User: What chemical problem does this site pose for a binder?

Reply: The target is a UBP-type domain-containing protein from Actinomycetes, possibly a single domain of it. The site mixes aromatic side chains on strands with acidic and other polar groups, many on loops. A binder has to cover the rings while giving nearby charges a partner or access to water. Every structure and outcome here is computed, and no affinity is measured.

User: These are the sequences, the second being a 94-residue minibinder.

Target: MTTDADWHLSMARPVTPRTPDGCEECLRLGAPWEHLRLCLTCGHVGCCDSSPLRHARAHAASLGHPLVASLEPGEDWRWCYMHESFV

Starting design: GPLDTSSLAPDASKPDIAVWLWNRLRALGVSRREVRIIARTVQLIVRAKARLGRRRYRRERRRLLREARRRLSRRAFRLAVEAVRVVLAFLARQ

Predicted complex (target, then binder):
Amino acid sequence: MTTDADWHLSMARPVTPRTPDGCEECLRLGAPWEHLRLCLTCGHVGCCDSSPLRHARAHAASLGHPLVASLEPGEDWRWCYMHESFV
Amino acid sequence: GPLDTSSLAPDASKPDIAVWLWNRLRALGVSRREVRIIARTVQLIVRAKARLGRRRYRRERRRLLREARRRLSRRAFRLAVEAVRVVLAFLARQ
Repeated sequence: MTTDADWHLSMARPVTPRTPDGCEECLRLGAPWEHLRLCLTCGHVGCCDSSPLRHARAHAASLGHPLVASLEPGEDWRWCYMHESFV
Repeated sequence: GPLDTSSLAPDASKPDIAVWLWNRLRALGVSRREVRIIARTVQLIVRAKARLGRRRYRRERRRLLREARRRLSRRAFRLAVEAVRVVLAFLARQ
């Protein structure tokens, strides 16, 4: 394994973040976000419910991809928007 | 107490509160399994308070805490009781 092997130890995330530097929609719009969520179905990166535009919730609803993880340091939860609970 | 809500924005949403609770309990060494149980217990009690009259709410809260007691270590259960108290107090101030 390379010096970046720490990312490979997280084999519990089968998806790769599509826009690791920010919310995909906010980057396109030039809009701000607070925290980032990773769609565990397709790798979409969207902004959280505390953000003005809440793209992660919108993506979950429109694509039927309800499972997200946090991309914030030290946050090890997964969330289901459909059940409104941690999984 | 160990679950100080001062870091929550005054208008924090219920999901924001849930994430805050997760992070605080994890920092206190509570396992992910027990944090999920605590968070769910808090969520259900909050919903019950919003939907039920006082008598039915108290009965449902007792049932939910009894279930949590069976599933949690003694320390985690004490934190669950504290989490219910502080989250309900926080929501009441909004």

How does the binder sit?

Reply: Binder helix 1 lies against the target's W77, W79 and F86, while helix 2 reaches D76 and the stretch from E84 to V87. Each candidate is compared with the working design, the best so far, which is initially the starting design.

User: What does R47K do in helix 2?

Reply: It is predicted to be neutral. Binder R47 forms a salt bridge with target E84, whereas lysine keeps the charge but finds no lasting partner. That bridge seems to contribute little. The working design is unchanged.

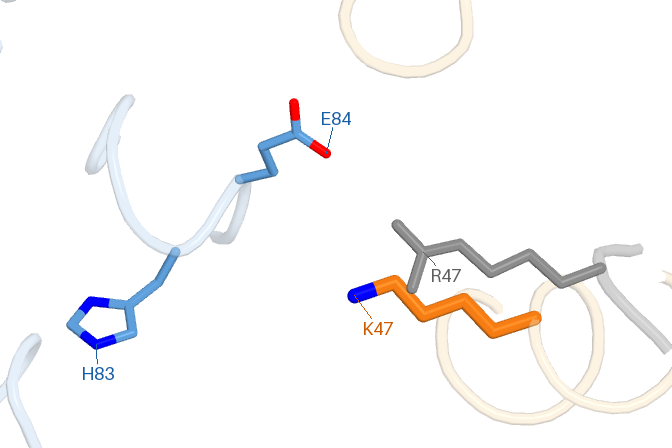
R47K near target H83 and E84, with the old side chain in gray, the new one in orange and target residues in blue. Throughout, dashed lines are the polar contacts of just the one model drawn; the text follows the consensus of the predictions, so the two can differ.

User: And W22S, in helix 1?

Reply: The modelled interface deteriorates sharply. Binder W22 rests against the target's D76, W77 and F86 and hydrogen-bonds to D76. With serine, the binder cannot be placed reliably, so its new contacts are unknown. A side chain so small presumably cannot replace the broad indole surface. W22 stays.

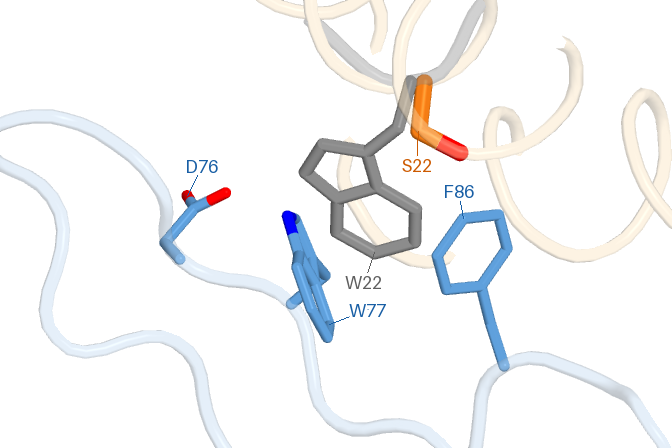
W22S, laid onto the earlier design's pose, with target D76, W77 and F86.

User: How does R26K fare, further along that helix?

Reply: Predicted affinity falls, so it is set aside. Binder R26 makes a salt bridge with target D76 that lysine fails to maintain, and binder W22 stops packing against D76. New hydrogen bonds from binder R32, R36 and Q43 to the target backbone do not compensate. Positive charge alone appears insufficient here.

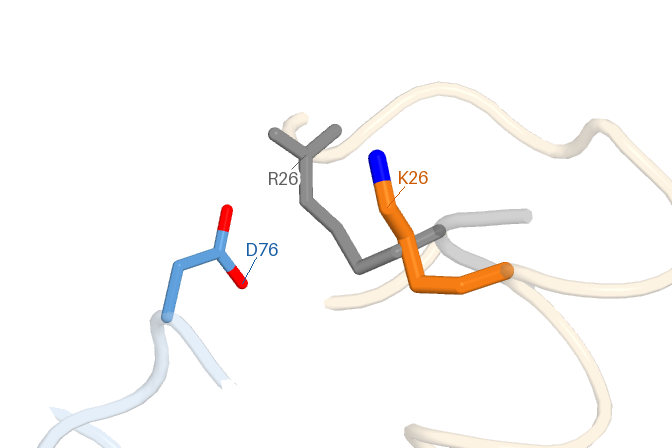
R26K beside target D76.

User: What about R26E?

Reply: This substitution is predicted to be deleterious. The salt bridge gives way to a carboxylate near target D76, where repulsion is likely. Binder W22 loses its hold on D76, and binder R36 leaves target V87. Binder S13 gains contact with target D49, but binder D16 also approaches that like charge. R26 is retained.

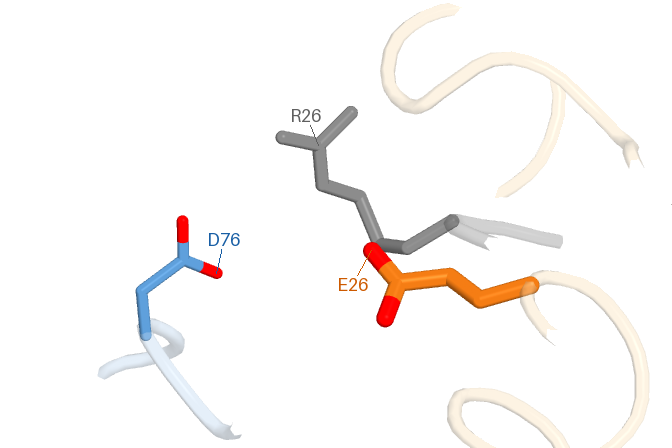
R26E beside target D76.

User: What happens with Q43K in helix 2?

Reply: The modelled interface improves. Binder Q43 hydrogen-bonds to the backbone of target E84, and lysine reaches the backbone of both H83 and E84. Its long, flexible chain and ammonium group plausibly suit carbonyl oxygens in this acidic neighborhood. Elsewhere, binder S13 gains a hydrogen bond to target D49, while binder D16 loses its bond to S50 and R36 its packing on V87. Q43K enters the working design.

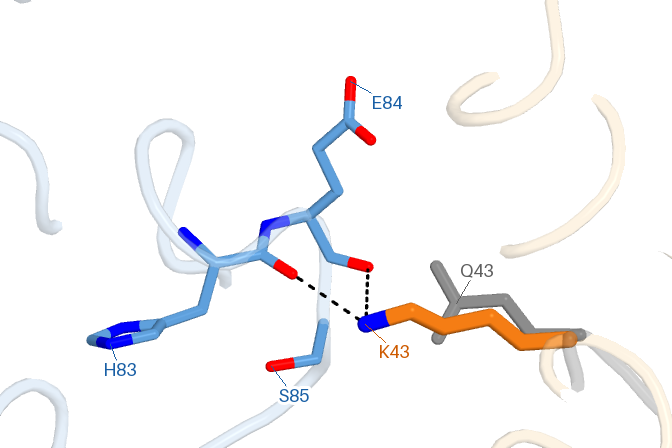
Q43K with target H83, E84 and S85.

User: And R32F, in the same helix?

Reply: Predicted affinity falls steeply. Binder R32 both lies against target D76 and forms a salt bridge with it. Phenylalanine keeps only the packing, and binder W22 loses its own packing on D76. A rigid, nonpolar ring may be a poor neighbor for this carboxylate. The candidate is dropped.

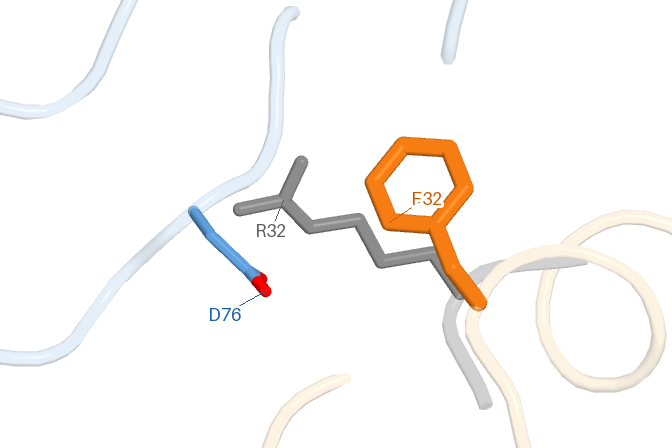
R32F beside target D76.

User: What is the effect of V19A in helix 1?

Reply: Predicted affinity is essentially unchanged. In the working design, binder V19 touches the target's W77 and F86, and alanine reaches only W77. The extra contact from valine's methyl groups seems dispensable, but with nothing gained, V19 stays.

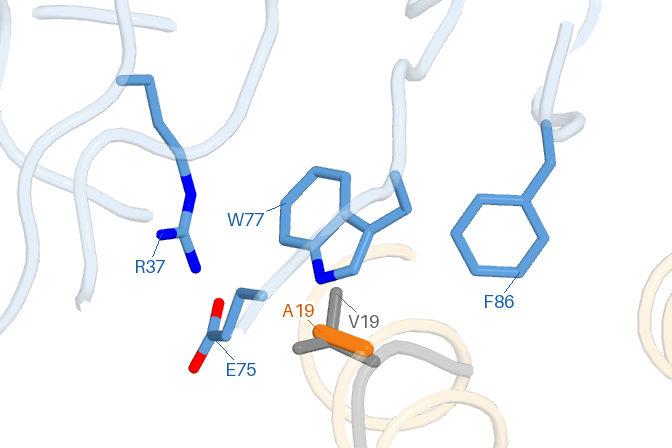
V19A with target R37, E75, W77 and F86.

User: What does R40E do in helix 2?

Reply: It is predicted to be beneficial. Binder R40 has no persistent contact with the target, and glutamate only grazes target S85, so the contacts do not explain the gain. An acid might ease repulsion within this arginine-rich helix, but that is conjecture. The working design now carries Q43K+R40E.

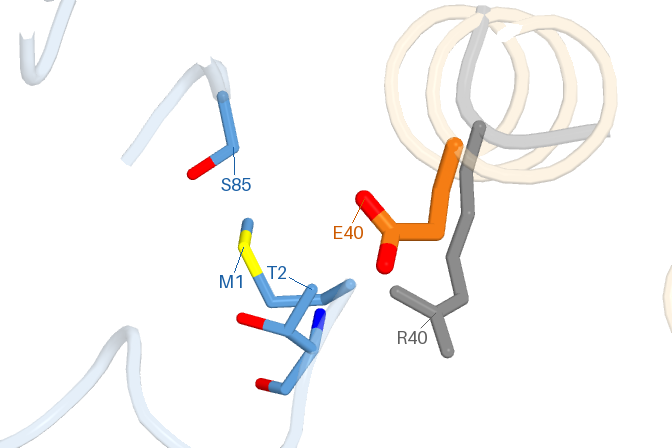
R40E with target M1, T2 and S85.

User: How does R32A compare?

Reply: The modelled interface holds about level. Alanine gives up both the salt bridge and the packing with target D76, while binder P15 picks up contact with target D49. Since the bridge can go, the result for phenylalanine more likely reflects the ring's bulk or shape than the missing charge, although the working design differs between those comparisons. R32 remains.

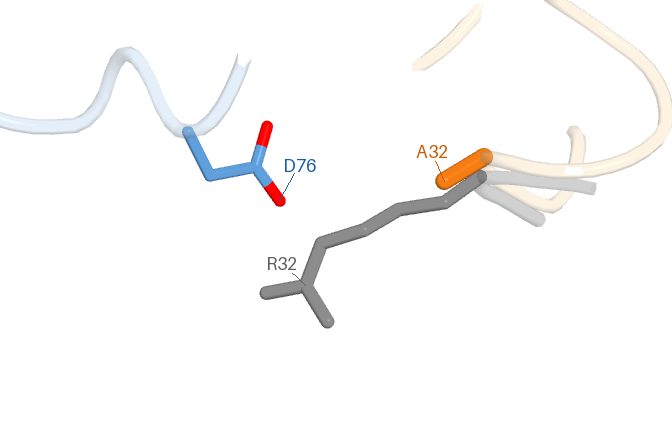
R32A beside target D76.

User: And R32Q?

Reply: It is predicted to be neutral. Glutamine still lies against target D76 and replaces the salt bridge with a hydrogen bond, and binder P15 again touches target D49. This supports the inference that position 32 needs no charge. The working design stays as it is.

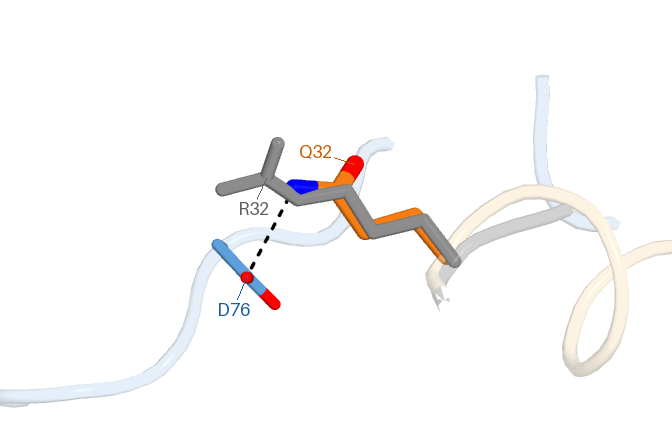
R32Q beside target D76.

User: What about A18V in helix 1?

Reply: The substitution is predicted to be strongly deleterious. Binder A18 nestles against the target's W79 and F86, and valine yields no dependable model of the complex. There is probably room for a methyl group but not a branched side chain, which would hold the helix away from the rings. A18 is kept.

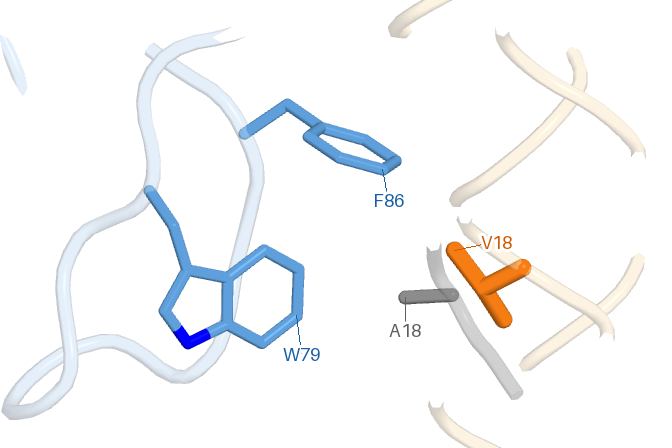
A18V with target W79 and F86.

User: How does R26H fare?

Reply: The modelled interface deteriorates. Histidine, shorter and mostly uncharged, does not sustain arginine's contact with target D76. Binder W22 loses its hydrogen bond and packing there, and R32 its packing, despite new contacts from binder P15 to target D49 and from D16 to the S50 backbone. Lysine, glutamate and histidine all disturb W22, suggesting that R26 helps organize this patch. Arginine stays.

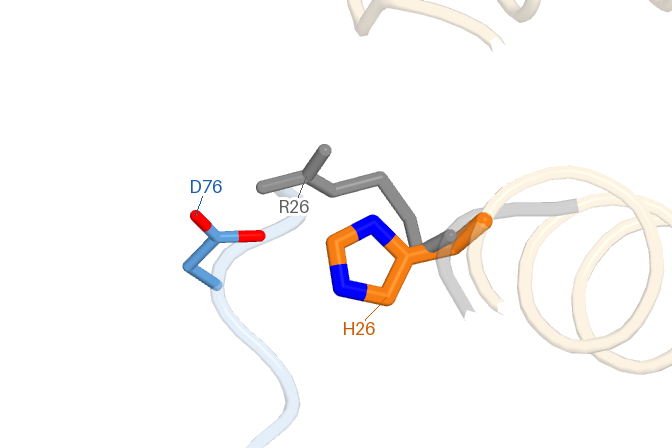
R26H beside target D76.

User: What happens with S13Y, in the loop before helix 1?

Reply: Predicted affinity falls a long way. Binder S13 sits against target D49 and hydrogen-bonds to it, while tyrosine settles on no partner. Its hydroxyl is probably too far from the backbone to do serine's job. Binder K43 also trades packing on target E84 for a backbone hydrogen bond, and D16 and R36 regain contact with target S50 and V87, respectively. The candidate is not carried forward.

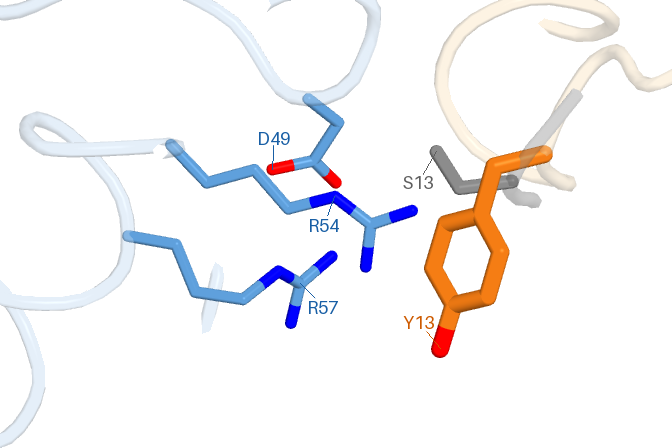
S13Y with target D49, R54 and R57.

User: And P15M, near the start of helix 1?

Reply: The modelled interface improves greatly. Binder P15 packs only against target W79, whereas methionine spreads across W77, W79 and Y81. Its flexible chain and polarizable sulfur suit aromatic surfaces and probably fill space that proline cannot reach. Binder V19 also regains packing on target F86, and R36 on V87. The working design becomes Q43K+R40E+P15M.

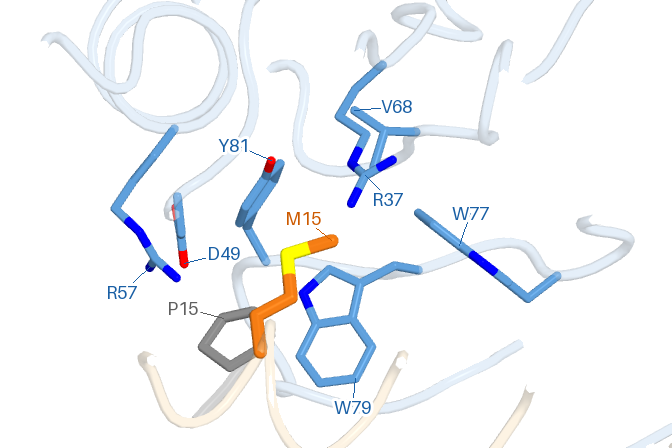
P15M among target residues including W77, W79 and Y81.

User: What does D11G do in the preceding loop?

Reply: Predicted affinity stays about the same. Binder D11 only brushes target R54, and glycine has no stable contact. Binder D16 also stops packing against target D49. Both contacts appear peripheral, and the substitution is not adopted.

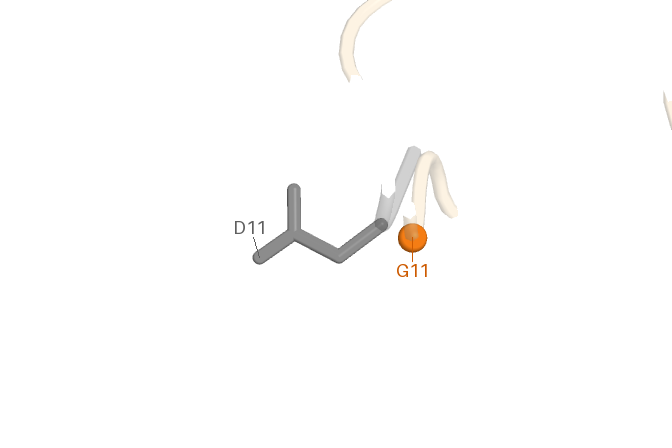
D11G, with no target residue close enough to be drawn.

User: And W22Q?

Reply: It is predicted to be deleterious. Glutamine still touches the target's W77 and F86 but loses tryptophan's hydrogen bond and packing with D76. The binder's R26 salt bridge to D76 also goes, along with R32 packing on D76 and N23 packing on E75. Together with the serine result, this suggests that the full indole is needed to span the aromatic and acidic patches. W22 is retained.

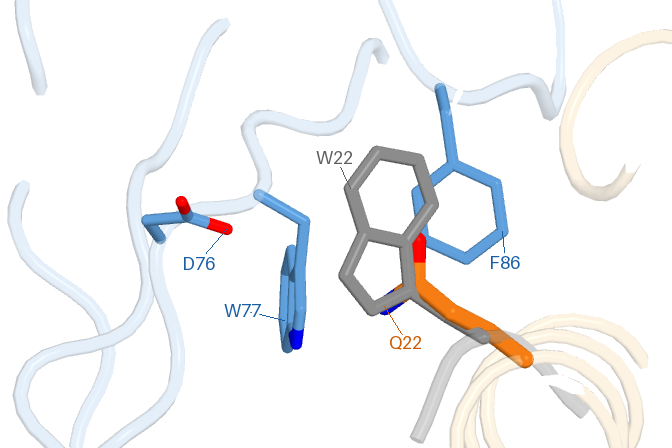
W22Q with target D76, W77 and F86.

User: Which design comes out best overall?

Reply: The one carrying P15M+R40E+Q43K. Its predicted affinity is far above that of the starting design, and its interface is modelled with confidence.

Final design: GPLDTSSLAPDASKMDIAVWLWNRLRALGVSRREVRIIAETVKLIVRAKARLGRRRYRRERRRLLREARRRLSRRAFRLAVEAVRVVLAFLARQ

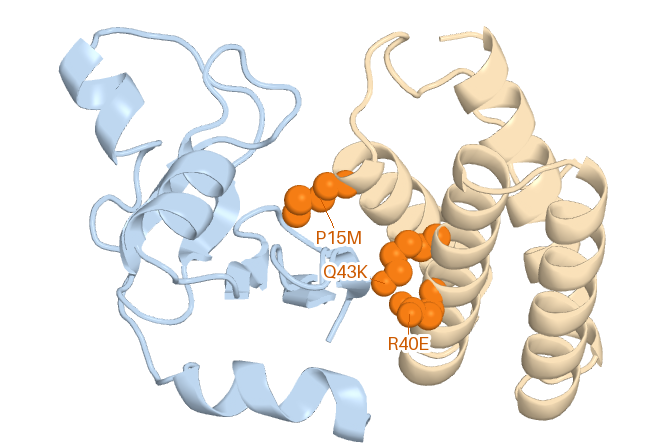
The whole final complex, with the target in pale blue, the binder in pale orange and side chains that differ from the start as orange spheres.

User: So what does this target want from a binder?

Reply: The predictions favor close coverage of the target's aromatic patch, with side chains sized to each spot. On the binder, that means methionine at 15 across W77, W79 and Y81, a small alanine at 18 against W79 and F86, and tryptophan at 22 linking W77 and F86 to D76.

Around that core, they favor arginine at binder position 26 for target D76, serine at 13 for D49, and lysine at 43 for the backbone near H83 and E84. Glutamate is preferred to arginine at 40, for unclear reasons. Binder positions 11, 19 and 47 tolerate the substitutions tried, and 32 accepts alanine or glutamine, so not every modelled salt bridge matters.

The changes to avoid, on these predictions, are enlarging A18, shrinking W22, replacing R26 even with lysine, and putting a bulky aromatic ring at 13 or 32 beside the target's aspartates.